Designing a nanobody against a blue copper domain

A methionine, flanked by an acidic aspartate and a basic lysine, sits in the loops of our target, a blue (type 1) copper domain-containing protein from Paenibacillus. Neighbouring loops add two phenylalanines, a proline and a histidine to the site.

Target sequence: MDPAKFNGTTAASAPAEVKTYRIDIKEFSFGSEPLTVEAGSKVIFTNYDDMKHNAVAVDGSFASPLLAKGESYTVTLDKAGTIDYYCEPHKSFMTGQIIVK

Starting nanobody: QVQLQESGGGLVQAGGSLRLSCAGSGRTSNFYLHAWFRQAPGKEREFVSSISWADGGTVYRDSVKGRFTIARDNAANAVYLQMNSLKPEDTAVYYCAASDGRNLLEYWGQGTQVTVSS

Folding the sequences together gives this model.
């Protein structure tokens, strides 16, 4: 590939700004919609419920500790793909999805 | 062994009211939190309301705020869900759940059907 052909990939990506996304954990929910992020993005989970919650990826790519009210967990998602995740103590009804493009 | 039993479900016309009760048997003095969940056919179980035994704090799903009220009876170690201004979208099986402070909803009832006809 000549240098001009890669201009949308190399020039745009370095030094790329790391984007940060937030997932508010409340009402025993991670939100009603999948979150879409770019590869290399950070995602911050913050618990607003009185009960503790965590975020555990089905594929093993991340697992937060249990978060008390007001506590946060940050993950960097480097690999493109779809990540299903859940709250371990409440997994029968607390699930979410992050799409990394 | 704690067992939870819901009651008070039934068929009601839109705009009507129902009061659900969640009664426990067995050891009943150590609950940290009670919650109501509901599940309509083909949908995920969803949170409706909770009440903390520590400070009496209540939480409601946004779609039920102002229509539903959760309350506790300390003597009976029981909770109630007063449901007013019912809508067809409130149709679901309603489940009572409780935690004894281990950060799990360990205790679940069998559910009570609420059907709201238009």
């Amino acid at each position: 590939m000549d240098p001009a052909k890669f201009n949308g990939t190399t020039a745009a990506s370095a030094p790329a700004e790391v984007k940060t996304y937030r997932i508010d954990i409340k009402e025993f929910s991670f939100g009603s919609e999948p979150l879409t992020v770019e590869a290399g993005s950070k995602v911050i989970f913050t618990n607003y419920d009185d009960m503790k919650h965590n975020a555990v990826a089905v594929d093993g790519s991340f697992a937060s500790p249990l978060l008390a009210k007001g506590e946060s967990y940050t993950v960097t998602l480097d690999k493109a793909g779809t990540i299903d995740y859940y709250c371990e103590p409440h997994k029968s009804f607390m699930t979410g999805q992050i799409i990394v493009k | 062994q704690v067992q939870l039993q819901e009651s008070g479900g039934g068929l009601v016309q839109a705009g009507g009211s129902l009061r659900l009760s969640c009664a426990g048997s067995g050891r009943t003095s150590n609950f940290y939190l009670h919650a109501w969940f509901r599940q309509a056919p083909g949908k995920e179980r969803e949170f409706v309301s909770s009440i903390s035994w520590a400070d009496g704090g209540t939480v409601y799903r946004d779609s039920v705020k102002g229509r539903f009220t959760i309350a506790r009876d300390n003597a009976a170690n029981a909770v109630y869900l007063q449901m007013n201004s019912l809508k067809p979208e409130d149709t679901a099986v309603y489940y009572c759940a409780a935690s004894d402070g281990r950060n799990l909803l360990e205790y679940w009832g069998q559910g009570t059907q609420v059907t709201v006809s238009s």

All structures and effects on binding described here are computed predictions, not laboratory measurements.

At the start, the binder's framework residues Phe37, Phe47 and Trp108 together cover target Glu27, Phe28 and Phe93. In its third binding loop, CDR3, Asn103 hydrogen-bonds to target Lys52 and His90, Leu104 rests on target Pro89, and Leu105 meets target Phe28. Each step swaps binder residues in the working design, meaning the best design so far.

Step 1. Glutamate in place of Leu33, with serine in place of Asn103, is predicted to be detrimental to binding. Leu33, in CDR1, has no steady partner, but Asn103 lies against target Lys52 and bonds to its backbone. The shorter serine may miss that bond, though the variant cannot be placed reliably and either swap could be responsible. Neither is kept.

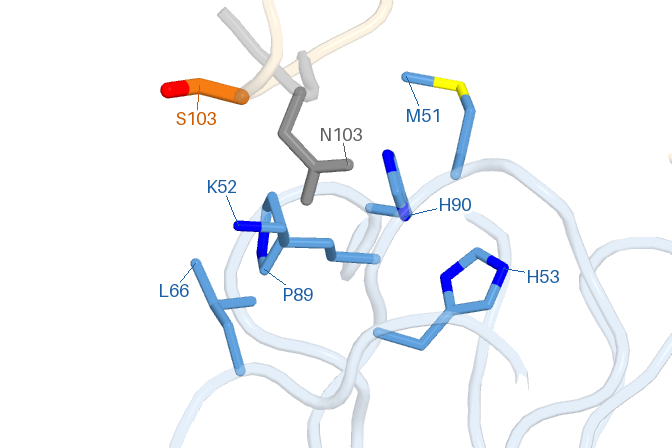
Serine in place of Asn103, overlaid on the earlier pose near target Lys52 and His90, with the old side chain gray, the new orange and target residues blue. Here and below, any dashes link polar atoms that lie close in one sampled model; the text follows the consensus of the predictions, so the two can differ.

Step 2. Arginine in place of Tyr32 and valine in place of Leu33 likely make a looser binder, according to the prediction. Of these CDR1 residues, Tyr32 only grazes target Asp50 and Leu33 holds nothing steadily. The variant has no dependable pose, so contacts do not explain the loss. Both swaps are dropped.

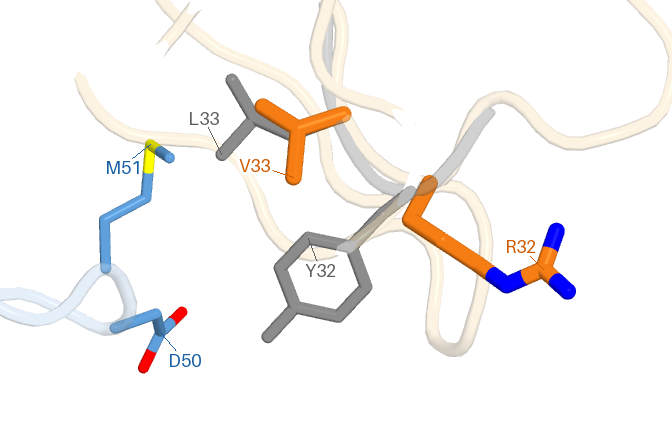
Arginine in place of Tyr32 and valine in place of Leu33, overlaid on the earlier pose near target Asp50 and Met51.

Step 3. With tryptophan in place of Leu105, computed affinity declines relative to the working design. Leucine fits against target Phe28, whereas the variant finds no convincing fit. Both side chains are hydrophobic, which suggests that size or shape matters here. Leucine stays.

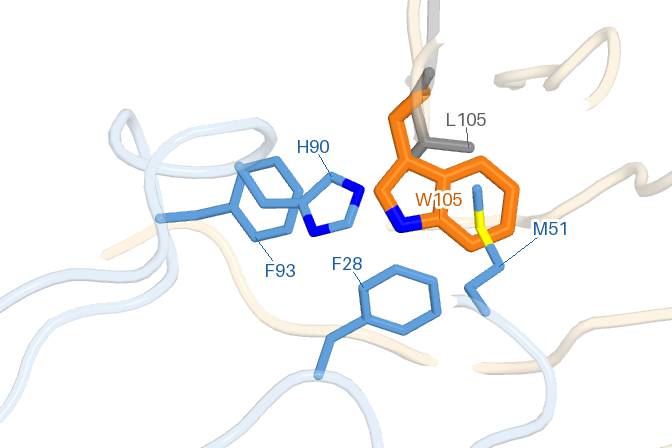
Tryptophan in place of Leu105, overlaid on the earlier pose near target Phe28, His90 and Phe93.

Step 4. A variant with lysine in place of Leu33, tyrosine in place of Leu104 and arginine in place of Leu105 is expected to lose affinity. The two CDR3 leucines cover target Pro89 and Phe28, and burying a charge there is plausibly costly. The new arrangement is uncertain, however, and all three swaps are discarded.

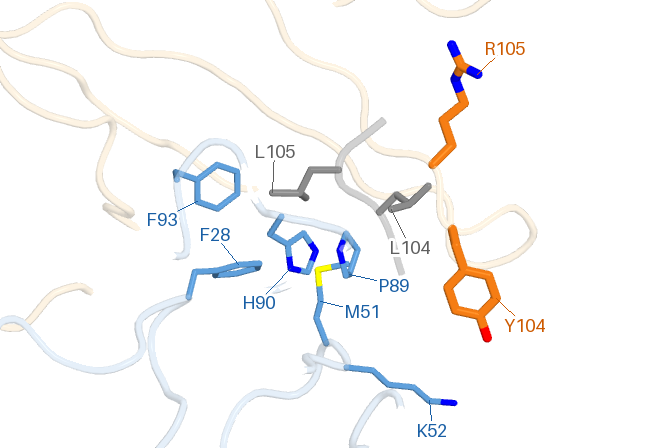
Tyrosine in place of Leu104 and arginine in place of Leu105, overlaid on the earlier pose near target Phe28 and Pro89.

Step 5. When asparagine in place of Tyr32 is modelled, the stability of the complex is essentially unaffected. The faint contact with target Asp50 disappears, so it probably contributes little at this stage. The working design retains tyrosine.

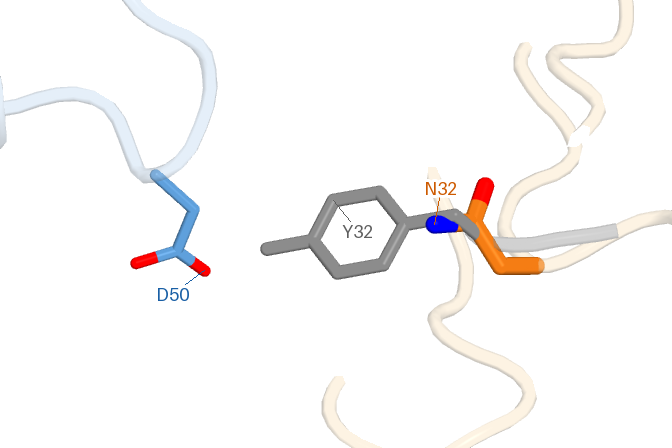
Asparagine in place of Tyr32, near target Asp50.

Step 6. As far as predicted binding goes, isoleucine in place of Tyr32 with tyrosine in place of Leu104 is neutral. Ile32 has no steady partner, while Tyr104 keeps leucine's contact with target Pro89 and extends to His90. Covering more surface brings no evident gain in this pairing, and we continue with the starting sequence.

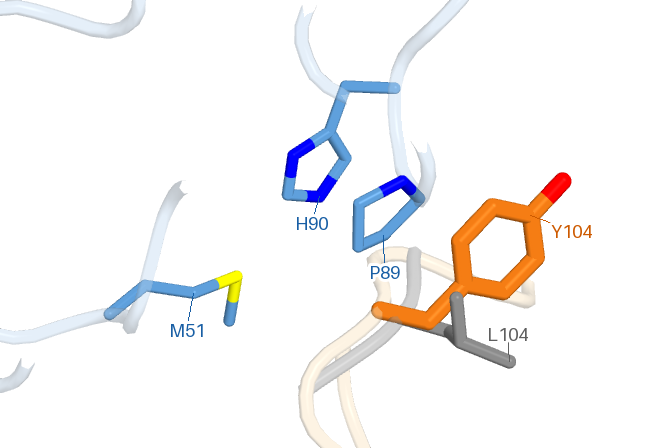
Tyrosine in place of Leu104, near target Met51, Pro89 and His90.

Step 7. Lysine in place of Gly57 and aspartate in place of Arg102 are predicted to make a tighter binder. Neither original residue engages the target. Lys57, in CDR2, now forms a salt bridge with target Asp50, despite the like charge of target Lys69 nearby, while Asp102 in CDR3 has no steady contact. The bridge is a plausible cause, but the swaps are not tested separately. Both enter the working design.

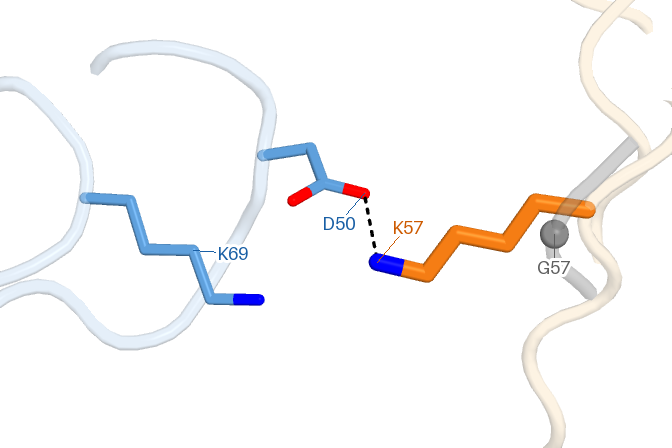
Lysine in place of Gly57, near target Asp50 and Lys69.

Step 8. With proline in place of Ser99 and isoleucine in place of Leu105, computed affinity falls sharply. In the working design, Ser99 brushes target Met51, and Leu105 now touches both target Phe28 and Phe93. Proline restricts the backbone and isoleucine branches close to it, so either might distort CDR3. No reliable pose emerges, and neither is kept.

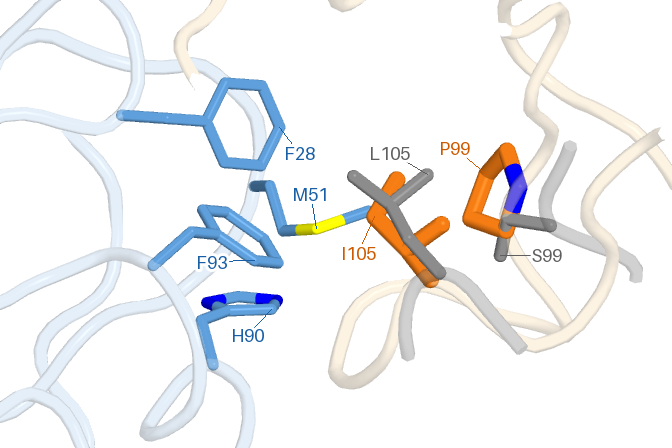
Proline in place of Ser99 and isoleucine in place of Leu105, near target Phe28, Met51 and Phe93.

Step 9. Arginine in place of Ser99, serine in place of Asn103 and phenylalanine in place of Leu105 are expected to cost a great deal of affinity. Larger residues may crowd target Met51 and Phe28, and serine may not reproduce asparagine's hold on target Lys52. Without a trustworthy pose these remain guesses. The working design is unchanged.

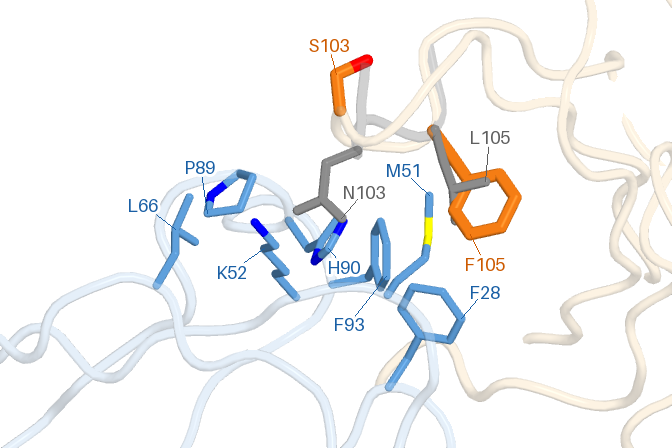
Serine in place of Asn103 and phenylalanine in place of Leu105, overlaid on the earlier pose near target Phe28, Lys52 and His90.

Step 10. When alanine in place of Ser99 is modelled, the complex is greatly stabilized. Removing the hydroxyl turns a glancing contact into packing against target Met51, whose nonpolar side chain probably prefers a methyl neighbour. The effect spreads: binder Asp102 now lies against target Lys52, forming a salt bridge and a backbone-to-backbone hydrogen bond. Meanwhile, binder Leu33 loses a contact with target Met51, and binder Arg61 and Asp62 lose contacts with target Glu27. Alanine is carried forward.

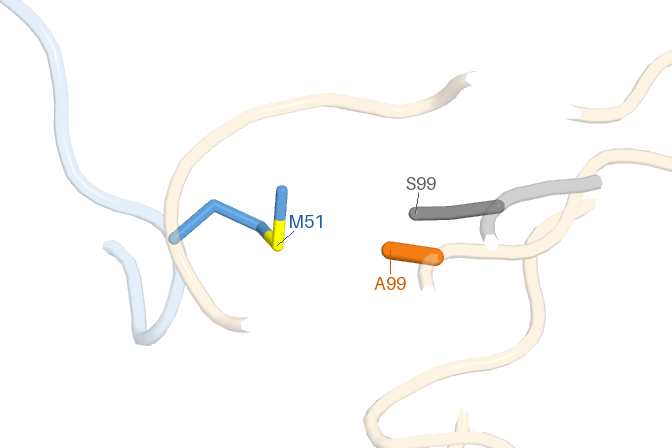
Alanine in place of Ser99, beside target Met51.

Step 11. For predicted binding, threonine in place of Gly101 with glutamate in place of Asn103 is beneficial. Position 101 only skims target Met51 before and after. Asn103 has by now only light contacts, whereas Glu103 makes a salt bridge with target Lys52 and leans on target Leu66. A second acid beside that lysine may explain the gain, although threonine could contribute. Both are adopted.

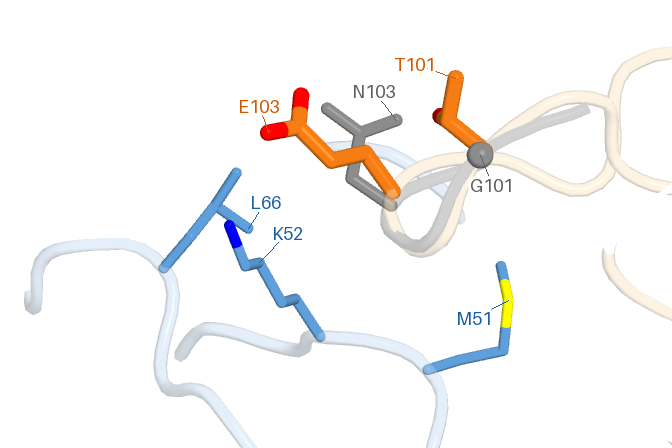
Threonine in place of Gly101 and glutamate in place of Asn103, near target Met51, Lys52 and Leu66.

Step 12. Leucine in place of Val59, isoleucine in place of Leu104 and lysine in place of Leu105 are predicted to make a far looser binder. Val59 in CDR2 hardly reaches target Glu27, Leu104 covers target Pro89, and Leu105 lies against target Phe28 and His90. A charge beside those rings is one suspect, but the variant's placement is unresolved. None is retained.

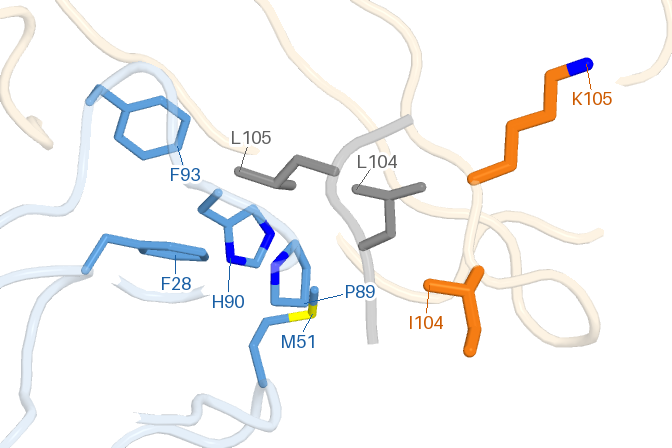
Isoleucine in place of Leu104 and lysine in place of Leu105, overlaid on the earlier pose near target Phe28, Pro89 and His90.

Step 13. With tyrosine in place of Ala99 and glutamine in place of Thr101, computed affinity drops steeply. Both original residues face target Met51, alanine closely and threonine lightly. A tyrosine ring probably cannot fit where a methyl group sits, though there is no dependable structure to confirm this. Both swaps are set aside.

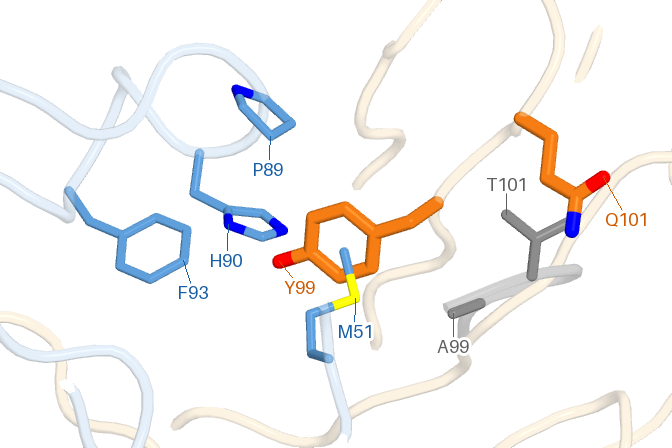
Tyrosine in place of Ala99 and glutamine in place of Thr101, near target Met51, Pro89 and His90.

Step 14. The variant with alanine in place of Ser52 is expected to keep roughly the working design's affinity. This CDR2 position loses its hydrogen bond to target Asp50. Elsewhere, binder Leu33 settles against target Met51, and binder Leu105 stops packing against target His90. Either the bond is worth little or these changes balance. Serine remains.

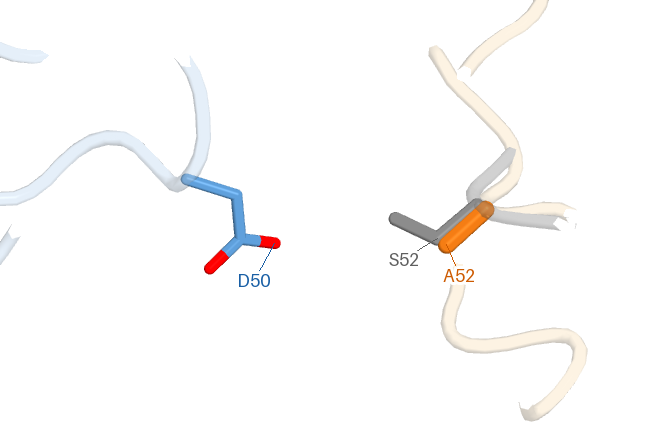
Alanine in place of binder Ser52, near target Asp50.

Step 15. When aspartate in place of Ala99 is modelled, the complex is severely destabilized. Alanine's close fit against target Met51 gives way to an uncertain pose. This single swap isolates position 99, where a larger, charged group is probably hard to bury against methionine. We keep alanine.

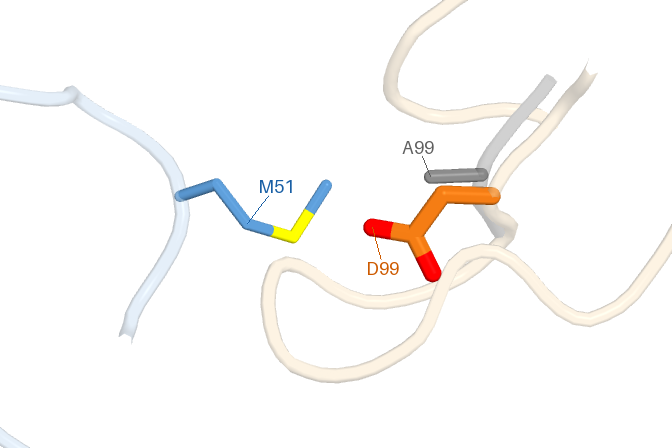
Aspartate in place of Ala99, near target Met51.

Step 16. Tyrosine in place of Leu33, arginine in place of Glu103 and valine in place of Leu105 are together highly detrimental to predicted binding. Tyr33 gains packing against target Phe28 and Met51, but Arg103 and Val105 give up the contacts with target Lys52, Leu66, Phe28 and His90. Binder Tyr32 and Ser52 also lose hydrogen bonds to target Asp50, and Tyr32 its packing against target Met51. Charge reversal and a shortened side chain plausibly outweigh the gain. The set is rejected.

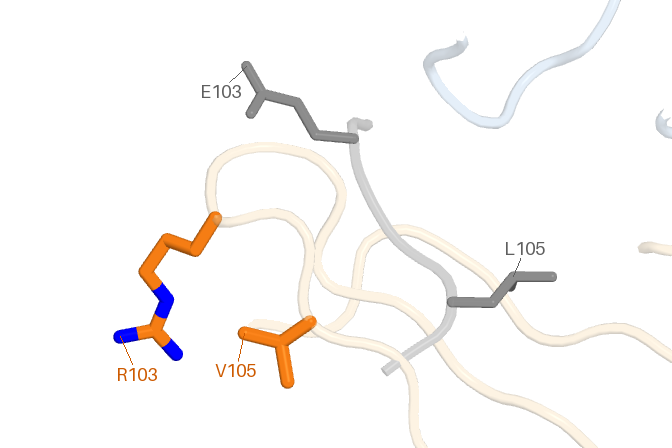
Arginine in place of Glu103 and valine in place of Leu105, with the old binder overlaid on the new pose.

Step 17. Leucine in place of Phe31 is predicted to make the binder neither tighter nor looser. Neither residue at this CDR1 position steadily touches the target. The hydrogen bond from binder Ser52 to target Asp50 again disappears without apparent cost. Phenylalanine stays.

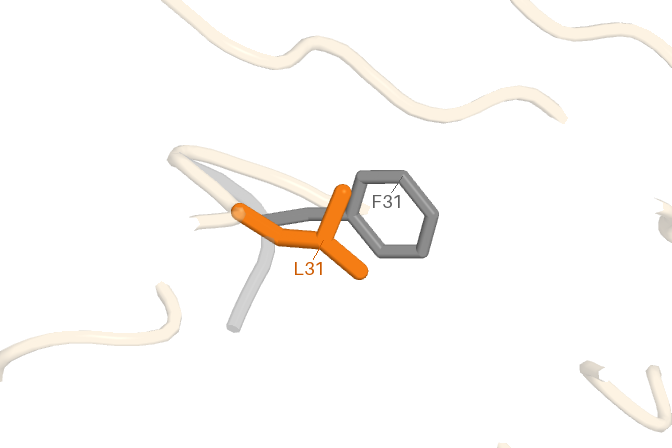
Leucine in place of Phe31, with no target residue close enough to draw.

Step 18. With glutamate in place of Asp102 and arginine in place of Leu105, computed affinity falls far below that of the working design. The binder adopts a different pose, in which position 102 no longer holds target Lys52 and position 105 leaves target Phe28 and His90. Glutamate keeps the charge but alters the reach, while arginine brings charge to an aromatic patch. Either could be responsible, and both are dropped.

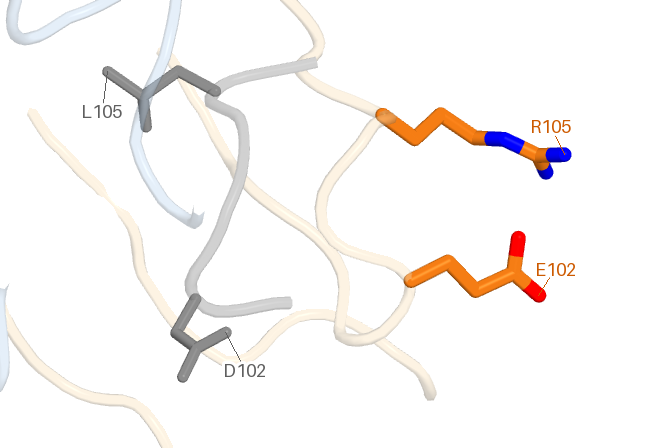
Glutamate in place of Asp102 and arginine in place of Leu105, with the old binder overlaid on the new pose.

Step 19. A variant with arginine in place of Ser52, aspartate in place of Gly56 and alanine in place of Leu104 is expected to gain affinity. Arg52 replaces serine's hydrogen bond with packing and a salt bridge to target Asp50. Asp56, like the glycine before it, has no steady partner. Ala104 gives up leucine's packing against target Pro89 and only grazes the surface. The new bridge is the likeliest contributor, though it is not isolated. All three are kept.

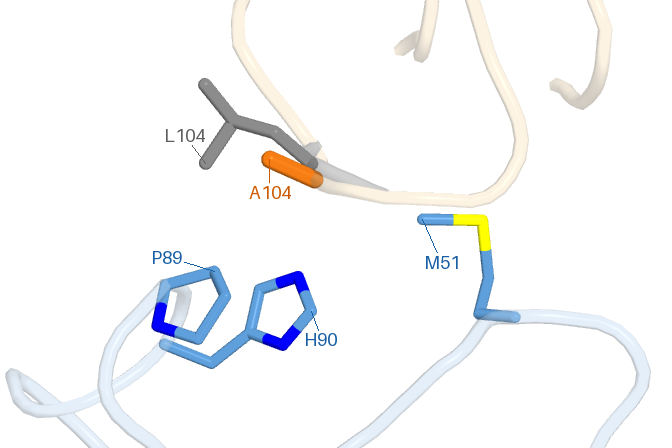
Alanine in place of Leu104, near target Met51, Pro89 and His90.

The best design overall carries Arg52, Asp56, Lys57, Ala99, Thr101, Asp102, Glu103 and Ala104. It is predicted to bind far better than the start, and its interface is modelled with confidence.

Final sequence: QVQLQESGGGLVQAGGSLRLSCAGSGRTSNFYLHAWFRQAPGKEREFVSSIRWADDKTVYRDSVKGRFTIARDNAANAVYLQMNSLKPEDTAVYYCAAADTDEALEYWGQGTQVTVSS

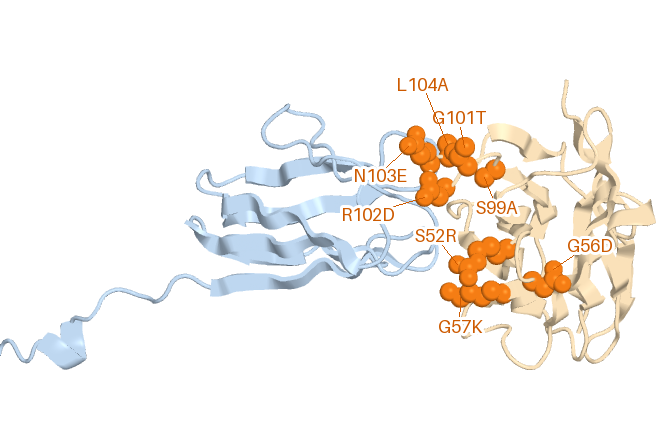
The final complex, with the target pale blue, the binder pale orange and side chains that differ from the start as orange spheres.

What does this target want? The predictions favor a closely fitted nonpolar centre. Binder position 99 calls for a small, nonpolar side chain against target Met51, with alanine well ahead of serine and aspartate. Leucine suits position 105, against target Phe28 and His90: every variant replacing it fares worse, although only tryptophan is tested alone. Binder Phe37, Arg45, Phe47 and Trp108, never varied, cover the target's two phenylalanines, while binder Tyr32 meets target Asp50 and Met51.

Around that centre, the predictions favor complementary charges, each introduced alongside other swaps: basic residues at binder positions 52 and 57 for target Asp50, and acidic ones at 102 and 103 for target Lys52. Positions 31 and 104 appear more forgiving. The predictions argue against bulk or charge at 99, substitutes for leucine at 105, and a positive charge at 103.